# Side-chain swaps in a minibinder against an IclR family regulator

The target is an IclR family transcriptional regulator domain-containing protein from Mycobacteriales: MPAHATGVGKALLAGSSDDVLAAVIATGLPRVGPRTITTPGPLVRQLKRISASGIAYEHEESAPGVACVASAIRVDGGPPVAAVSASGWIGKVDIRRVGPAVHTTALSIARALPSKSQ

The starting design is a 71-residue minibinder: LFRGLRRYRGGDGLPRYVVSVDDPPSDYRITATIREDALPPVLEAAERIVRDGLLPTLRREGAADRRRLAA

The two are predicted to dock like this:
């Protein structure tokens, strides 16, 4: 699954280097769902918002009917080491209501990891 | 709690592992995507924190959403 088309992918991209983002854009941003972001400008703007909020939302970008919320797990301000997400059927879940909980979960996991020392 | 261990290459070229759990009571699937070099500590923390925190929250919010969407 292309990284630009999933909540997890967007969460990871928002914390990744410009080189990683450029490589993803170079793939052509293929459409994989009805709402996939397929142009670089809108993608970059959304990634900036995700970087500020810590939460990536996607509705039907990876597949019809799928909604996903994800948050990246970062240690020491480096590139994300992981991401946690919750997804479901758009008619059965409201990912906006659980987004803050997903974000808190990512922060809690990060705090539980061994810190780098020396 | 988490099942499966599927390997996949991320946009940064680094291998990652995907683990997931489907939770029918909440209608959510929870996924963790973990960089290979961080797998054991992240998985350990994620299983505990998801079990004790995120999953109960999803179950509460999922039930409320079903009532609201059905009305």

All structures and binding effects described here are computed, with no measurement behind them.

The binder's third strand pairs with a target strand, backbone to backbone: binder R29, T31, T33 and R35 hydrogen-bond to target S87, S85, A83 and V81, respectively. Alongside, the binder's helix covers a largely nonpolar target surface running from R97 to L113. Each variant is built on the best design so far and compared with it, and its swaps carry forward only where stated.

## The helix face and the strand beside it

The first variant is A45M+E61L. Binder A45 grazes target I109, A112 and L113, while binder E61 forms a salt bridge with target R97 and rests on V98. According to the prediction, the pair makes the binder no better or worse at holding the target. M45 reaches target A112, and L61 lies against R97 and V98. The added nonpolar contact may offset the lost salt bridge.

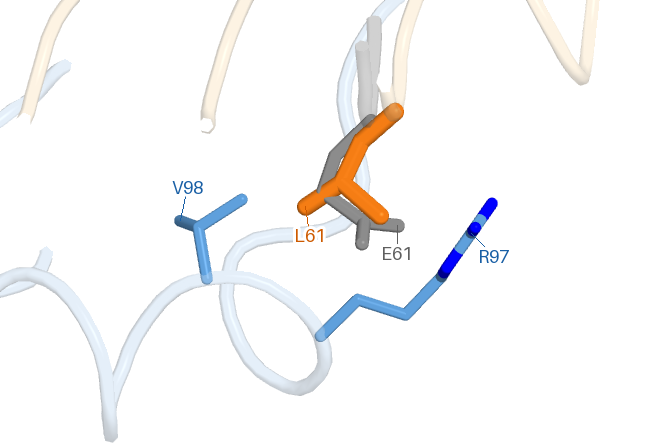
Binder E61L beside target R97 and V98, with the old side chain gray, the new one orange and target residues blue. In every panel, a dashed line is a polar contact in that particular model; the text goes by what most predictions agree on, which may be fewer bonds.

In Y28M+V42W, the original tyrosine sits among target A86, S87, V93 and V98 and hydrogen-bonds to the D94 backbone, while the valine touches target L113. Were the binder to take on both swaps, the expected result would be a loss of binding. M28 gives up target A86 and the hydrogen bond, and W42 spreads across A82, I109 and L113. Either the missing ring or the tryptophan's bulk could be responsible.

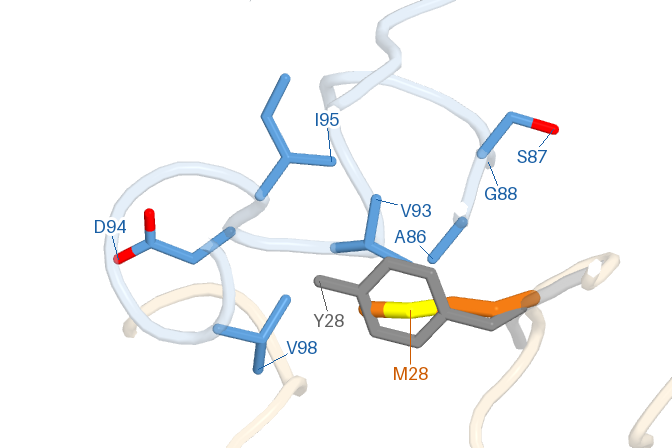
Binder Y28M among target A86, S87, V93, D94 and V98.

Y28H+L58V changes the same tyrosine along with binder L58, which touches target A86 and V98. Once these swaps are introduced, the modelled interaction persists at about the same strength. H28 keeps only target V93, and V58 only V98. The thinner contacts do not explain this tolerance, though histidine's flat ring may partly stand in for tyrosine's.

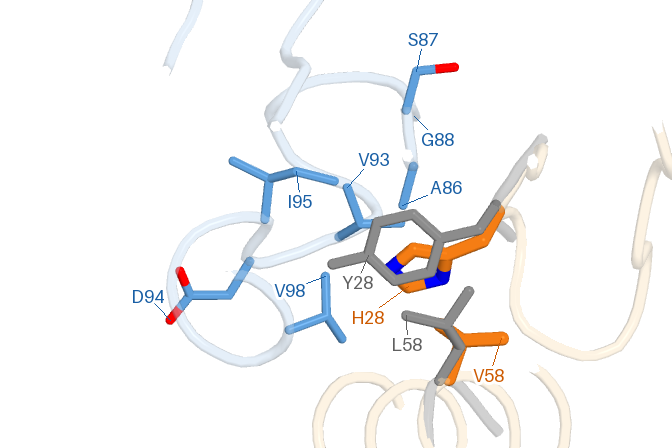
Binder Y28H+L58V near target A86, V93 and V98.

E61I, by itself, replaces the glutamate that pairs with target R97 and touches V98. The prediction has the binder holding the target about as well as before. I61 leans on both residues without any charge pairing, which suggests that the salt bridge is replaceable.

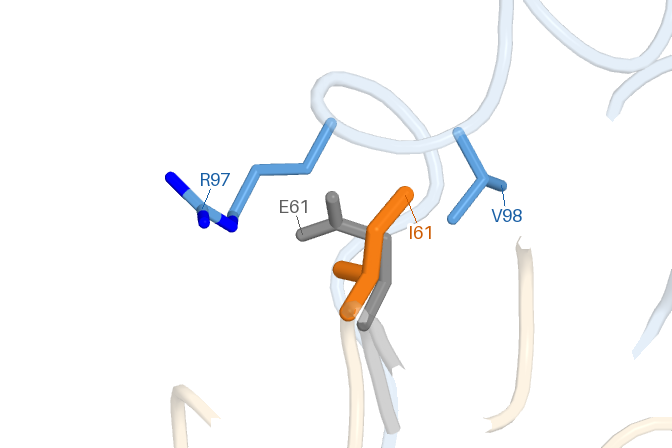
Binder E61I next to target R97 and V98.

D65W replaces an aspartate that salt-bridges to target R97 and hydrogen-bonds to the D94 backbone, but also sits near D94's negative charge. Were the binder to adopt it, computed binding would be essentially unchanged. W65 lies over target K92, V93 and D94 and hydrogen-bonds to the G91 and K92 backbones, while binder L69 leaves K92. These gains and losses plausibly cancel.

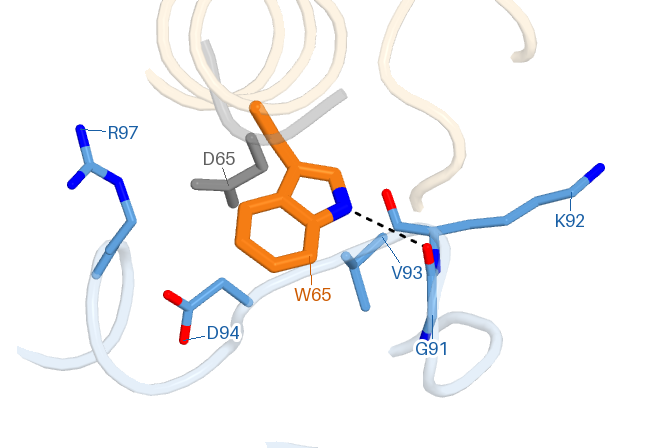
Binder D65W beside target G91, K92, V93, D94 and R97.

## Along the paired strands

I30H+T31M alters the middle of the binder's pairing strand, where I30 skims target V84 and S85, and T31 pairs with the S85 backbone. With both in place, the predicted interaction weakens. M31 keeps the backbone bond and H30 makes only glancing contact, but binder D12, R35 and L58 lose their links to target V20, P80 and A86, respectively. Such scattered losses suggest a shift in how the binder sits.

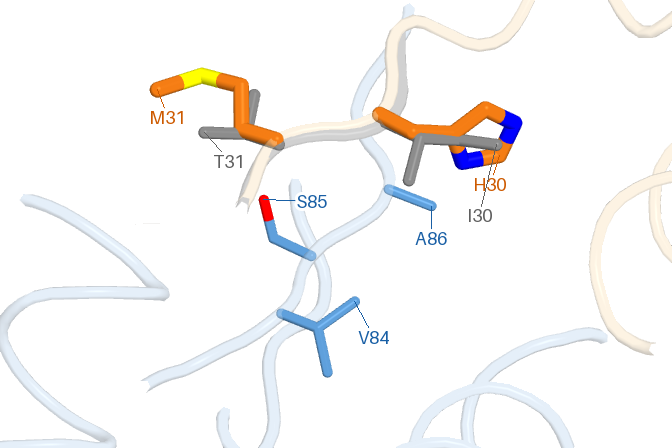
Binder I30H+T31M opposite target V84, S85 and A86.

G11A+T33V changes a loop glycine at the fringe of target V20 and V24, and a threonine that touches target V8 and pairs with A83. According to the prediction, these swaps make the binder better at holding the target, and both carry forward. V33 keeps the threonine's contacts, A11 stays peripheral, and binder Y8 now meets target M1. Valine resembles threonine in shape but lacks its hydroxyl, which may suit the nonpolar V8, while alanine may steady the loop. Neither swap is tested alone.

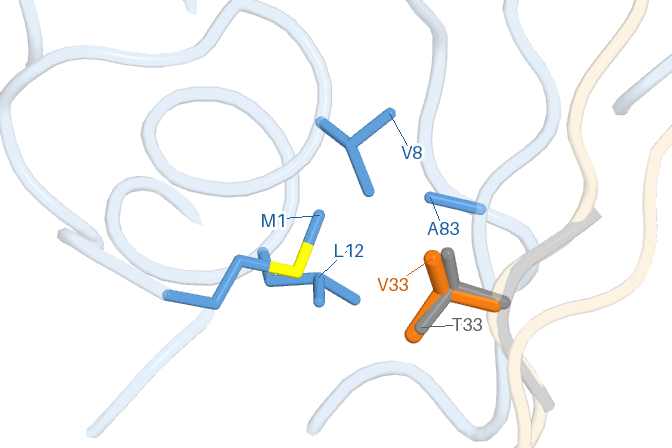
Binder T33V with target M1, V8, L12 and A83.

In R29N+R35W, both arginines make backbone bonds, R29 to target S87 and R35 to target V81, against which it also rests. Were the binder to take on this pair, the predicted result would be weaker binding. The backbone bonds survive and W35 reaches target L12, but binder R16 loses L12 and binder Y8 loses target M1. The large ring may displace a neighbor, or asparagine may suit a strand poorly.

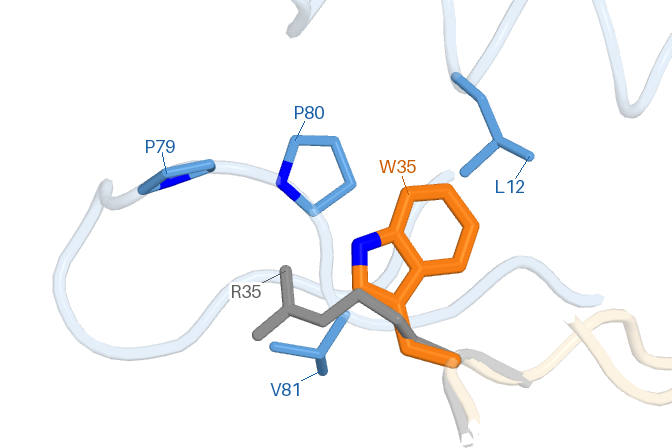
Binder R35W near target L12, P79, P80 and V81.

## Where the strand and helix flank the target

I34V+R48E involves binder I34, which contacts target A82, and binder R48, which just brushes target A112. Once the pair is introduced, the computed interaction stays much as it was. V34 still reaches A82, and E48 has no lasting target contact. The lost methyl group and reversed charge seem to matter little.

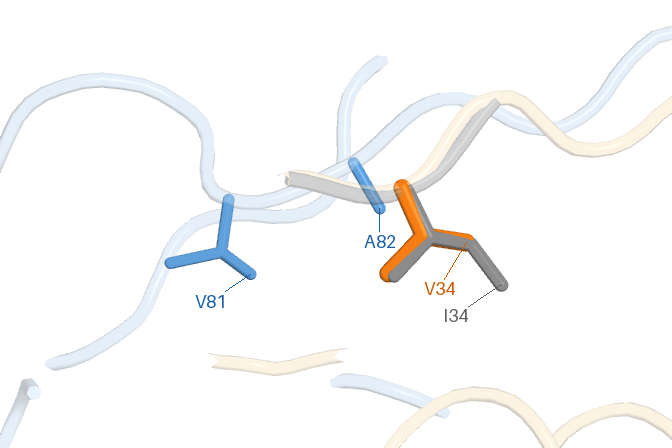
Binder I34V beside target V81 and A82.

Y28S+L54W replaces the tyrosine lodged among target A86, S87, V93 and V98, and a leucine lying on target A101, V102 and T105. The prediction is that the binder becomes worse at holding the target. S28 hardly reaches its neighbors, W54 trades target A101 for A86, and binder I49, T57 and L58 each lose contact with part of the site. An emptied pocket and a crowded helix face are both plausible causes.

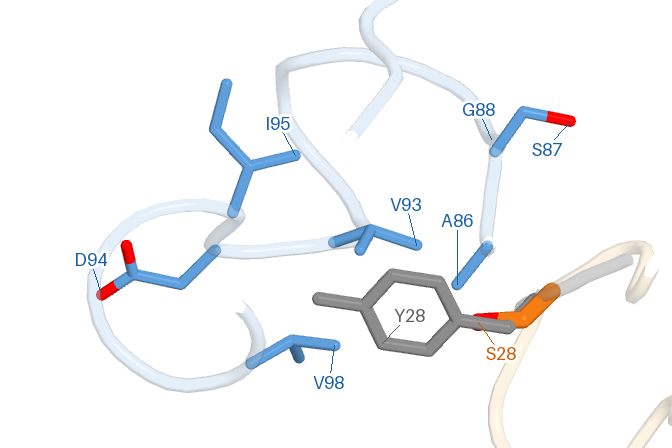
Binder Y28S among target A86, S87, V93, D94 and V98.

R35S+R48P changes the arginine paired with target V81 and the one at the edge of target A112. If the binder carried both swaps, no real change in binding would be expected. S35 keeps the pairing and adds a hydrogen bond to the V81 backbone, while P48 stays clear of the target. Position 35 seems to work mainly through its backbone. Proline often disturbs helices, and the contacts do not explain why it is tolerated here.

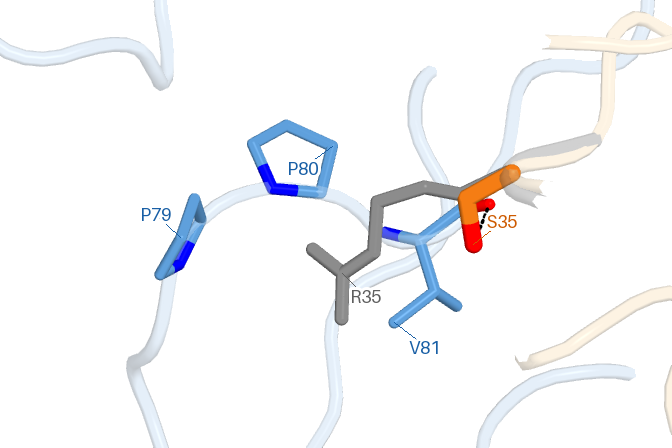
Binder R35S next to target P79, P80 and V81.

A46V enlarges a helix alanine that sits against target I109. After this swap, the modelled interaction is about as strong as before. V46 touches the same residue, while binder I49 and T57 slip off target T105 and A101, respectively. The extra bulk apparently finds no new partner.

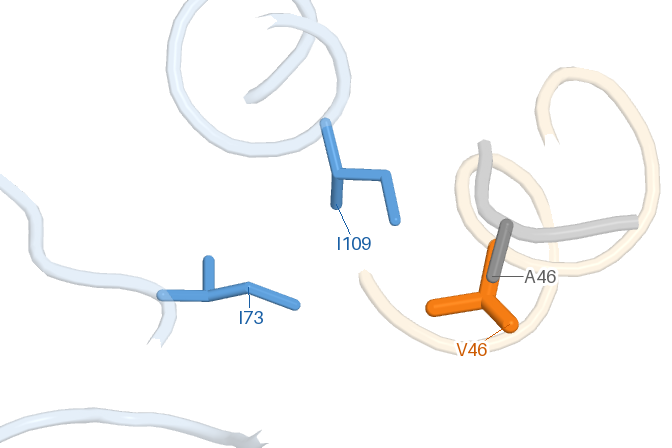
Binder A46V with target I73 and I109.

## The two ends of the site

R16Y+I30V changes the binder arginine resting on target L12 and the isoleucine that skims target V84 and S85. According to the prediction, the binder now holds the target better, so both swaps join the best design so far. Y16 only brushes target L12, P80 and V81, and V30 remains marginal. The contacts do not explain the gain, though a better-settled binder sheet is one possibility.

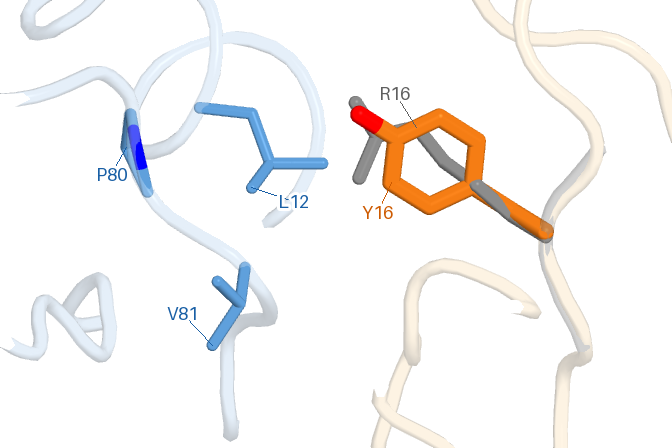
Binder R16Y near target L12, P80 and V81.

In R35P+L69F, the arginine currently hydrogen-bonds to the backbones of target P80 and V81, and the leucine has no persistent target contact. Were the binder to take on these swaps, it would be predicted to lose binding strength. P35 touches target V81 and A82 but makes neither bond, and F69 finds no partner. Proline lacks the backbone NH used in strand pairing, making it the likelier cause.

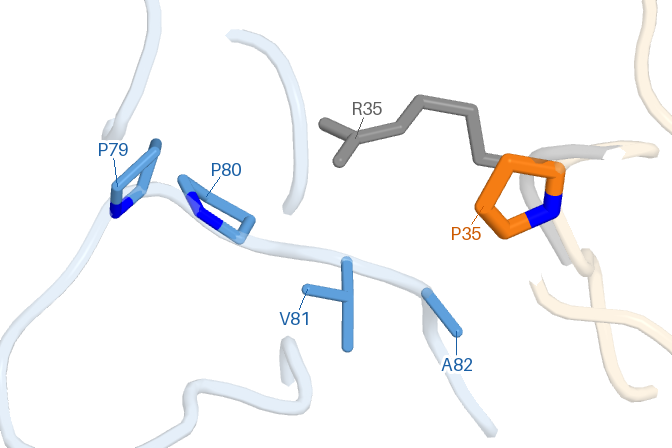
Binder R35P opposite target P79, P80, V81 and A82.

Y28K+E61W replaces the tyrosine bonded to the target D94 backbone and a glutamate that now only grazes target R97 and V98. Once both are introduced, the computed interaction weakens. K28 touches target V93 and bonds to the K92 backbone but leaves A86, S87, D94 and V98. W61 covers target R97, V98 and A101, as binder T57 loses A101. A flexible, charged lysine probably fills the tyrosine's pocket poorly, though the tryptophan may share the blame.

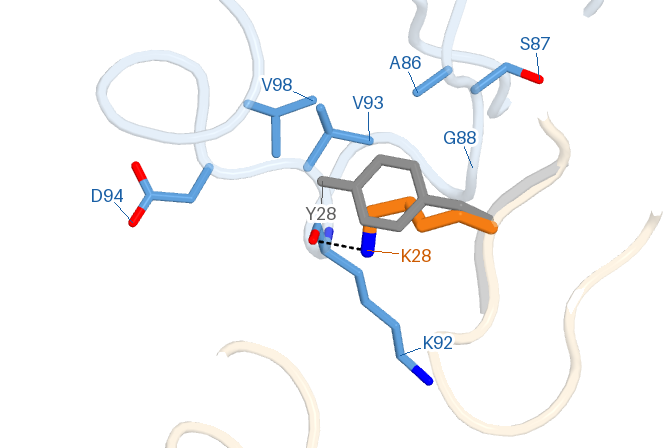
Binder Y28K among target A86, S87, K92, V93, D94 and V98.

I34L+L58V alters the isoleucine on target A82 and the leucine spanning target A86 and V98. The prediction leaves the binder worse at holding the target. L34 nearly loses A82, V58 keeps only V98, and binder A46 comes off target I109. Since L58V is tolerated alongside Y28H, suspicion falls on the loss of branching near the backbone at position 34, although the surrounding designs differ.

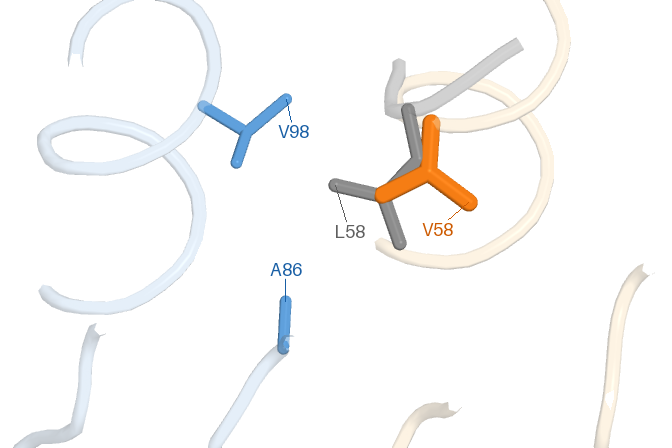
Binder L58V beside target A86 and V98.

V42W, this time alone, replaces the helix valine touching target L113. Were the binder to adopt it, the predicted result would be a large loss of binding. W42 contacts target I73, A82, I109 and L113, so touching more does not guarantee a better fit. The ring is probably too bulky for this space, which could also account for the Y28M+V42W result.

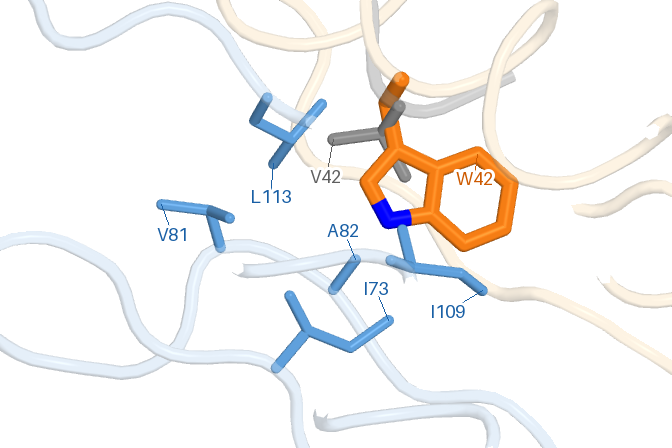
Binder V42W among target I73, A82, I109 and L113.

D65Q changes an aspartate that has no stable target contact in the best design so far. Once it is introduced, the modelled interaction strengthens, and the swap is kept. Q65 lightly touches target K92, V93 and D94, while binder E61 and R68 settle against target R97. Removing a negative charge near D94 may help. However, D65W also removes it, with no gain in the starting design, so side-chain size or context probably matters too.

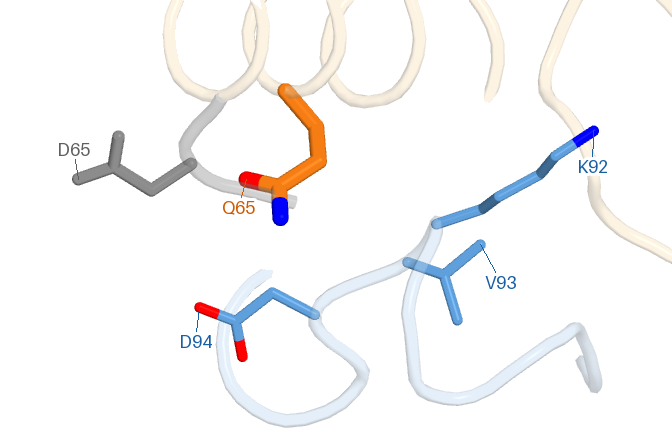
Binder D65Q near target K92, V93 and D94, with the old binder laid onto the new pose.

## The whole interface

The best design overall carries G11A+R16Y+I30V+T33V+D65Q and is predicted to bind far better than the start, with a confidently modelled interface. Its sequence is: LFRGLRRYRGADGLPYYVVSVDDPPSDYRVTAVIREDALPPVLEAAERIVRDGLLPTLRREGAAQRRRLAA

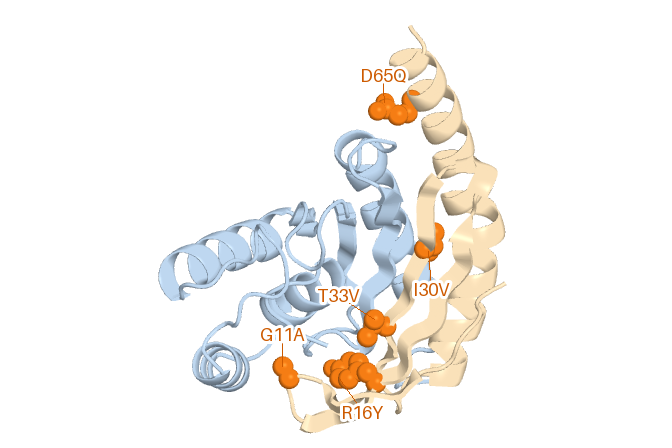
The final complex, with the target pale blue, the binder pale orange and side chains that differ from the start as orange spheres.

The predictions favor a binder whose positions 29, 31, 33 and 35 keep their backbone pairing with the target strand. They favor valine at 33 against target V8, and isoleucine or valine at 34 against target A82. Binder position 28 appears to want a ring, with tyrosine making the fullest contact, though every swap there has a partner.

On the binder's helix, the favored face is nonpolar and moderate in size: V42, A46, I49, L54 and L58 cover the target from L113 back to V98. Binder position 61 accepts glutamate, leucine or isoleucine, and position 65 fares best with neutral, polar glutamine. Binder A11, Y16 and V30 are favored, like V33, only as members of pairs.

The clearest thing to avoid is tryptophan at binder position 42. With less certainty, the predictions also discourage proline or tryptophan at 35, leucine at 34, I30H+T31M in the middle of the strand, and giving up the ring at 28.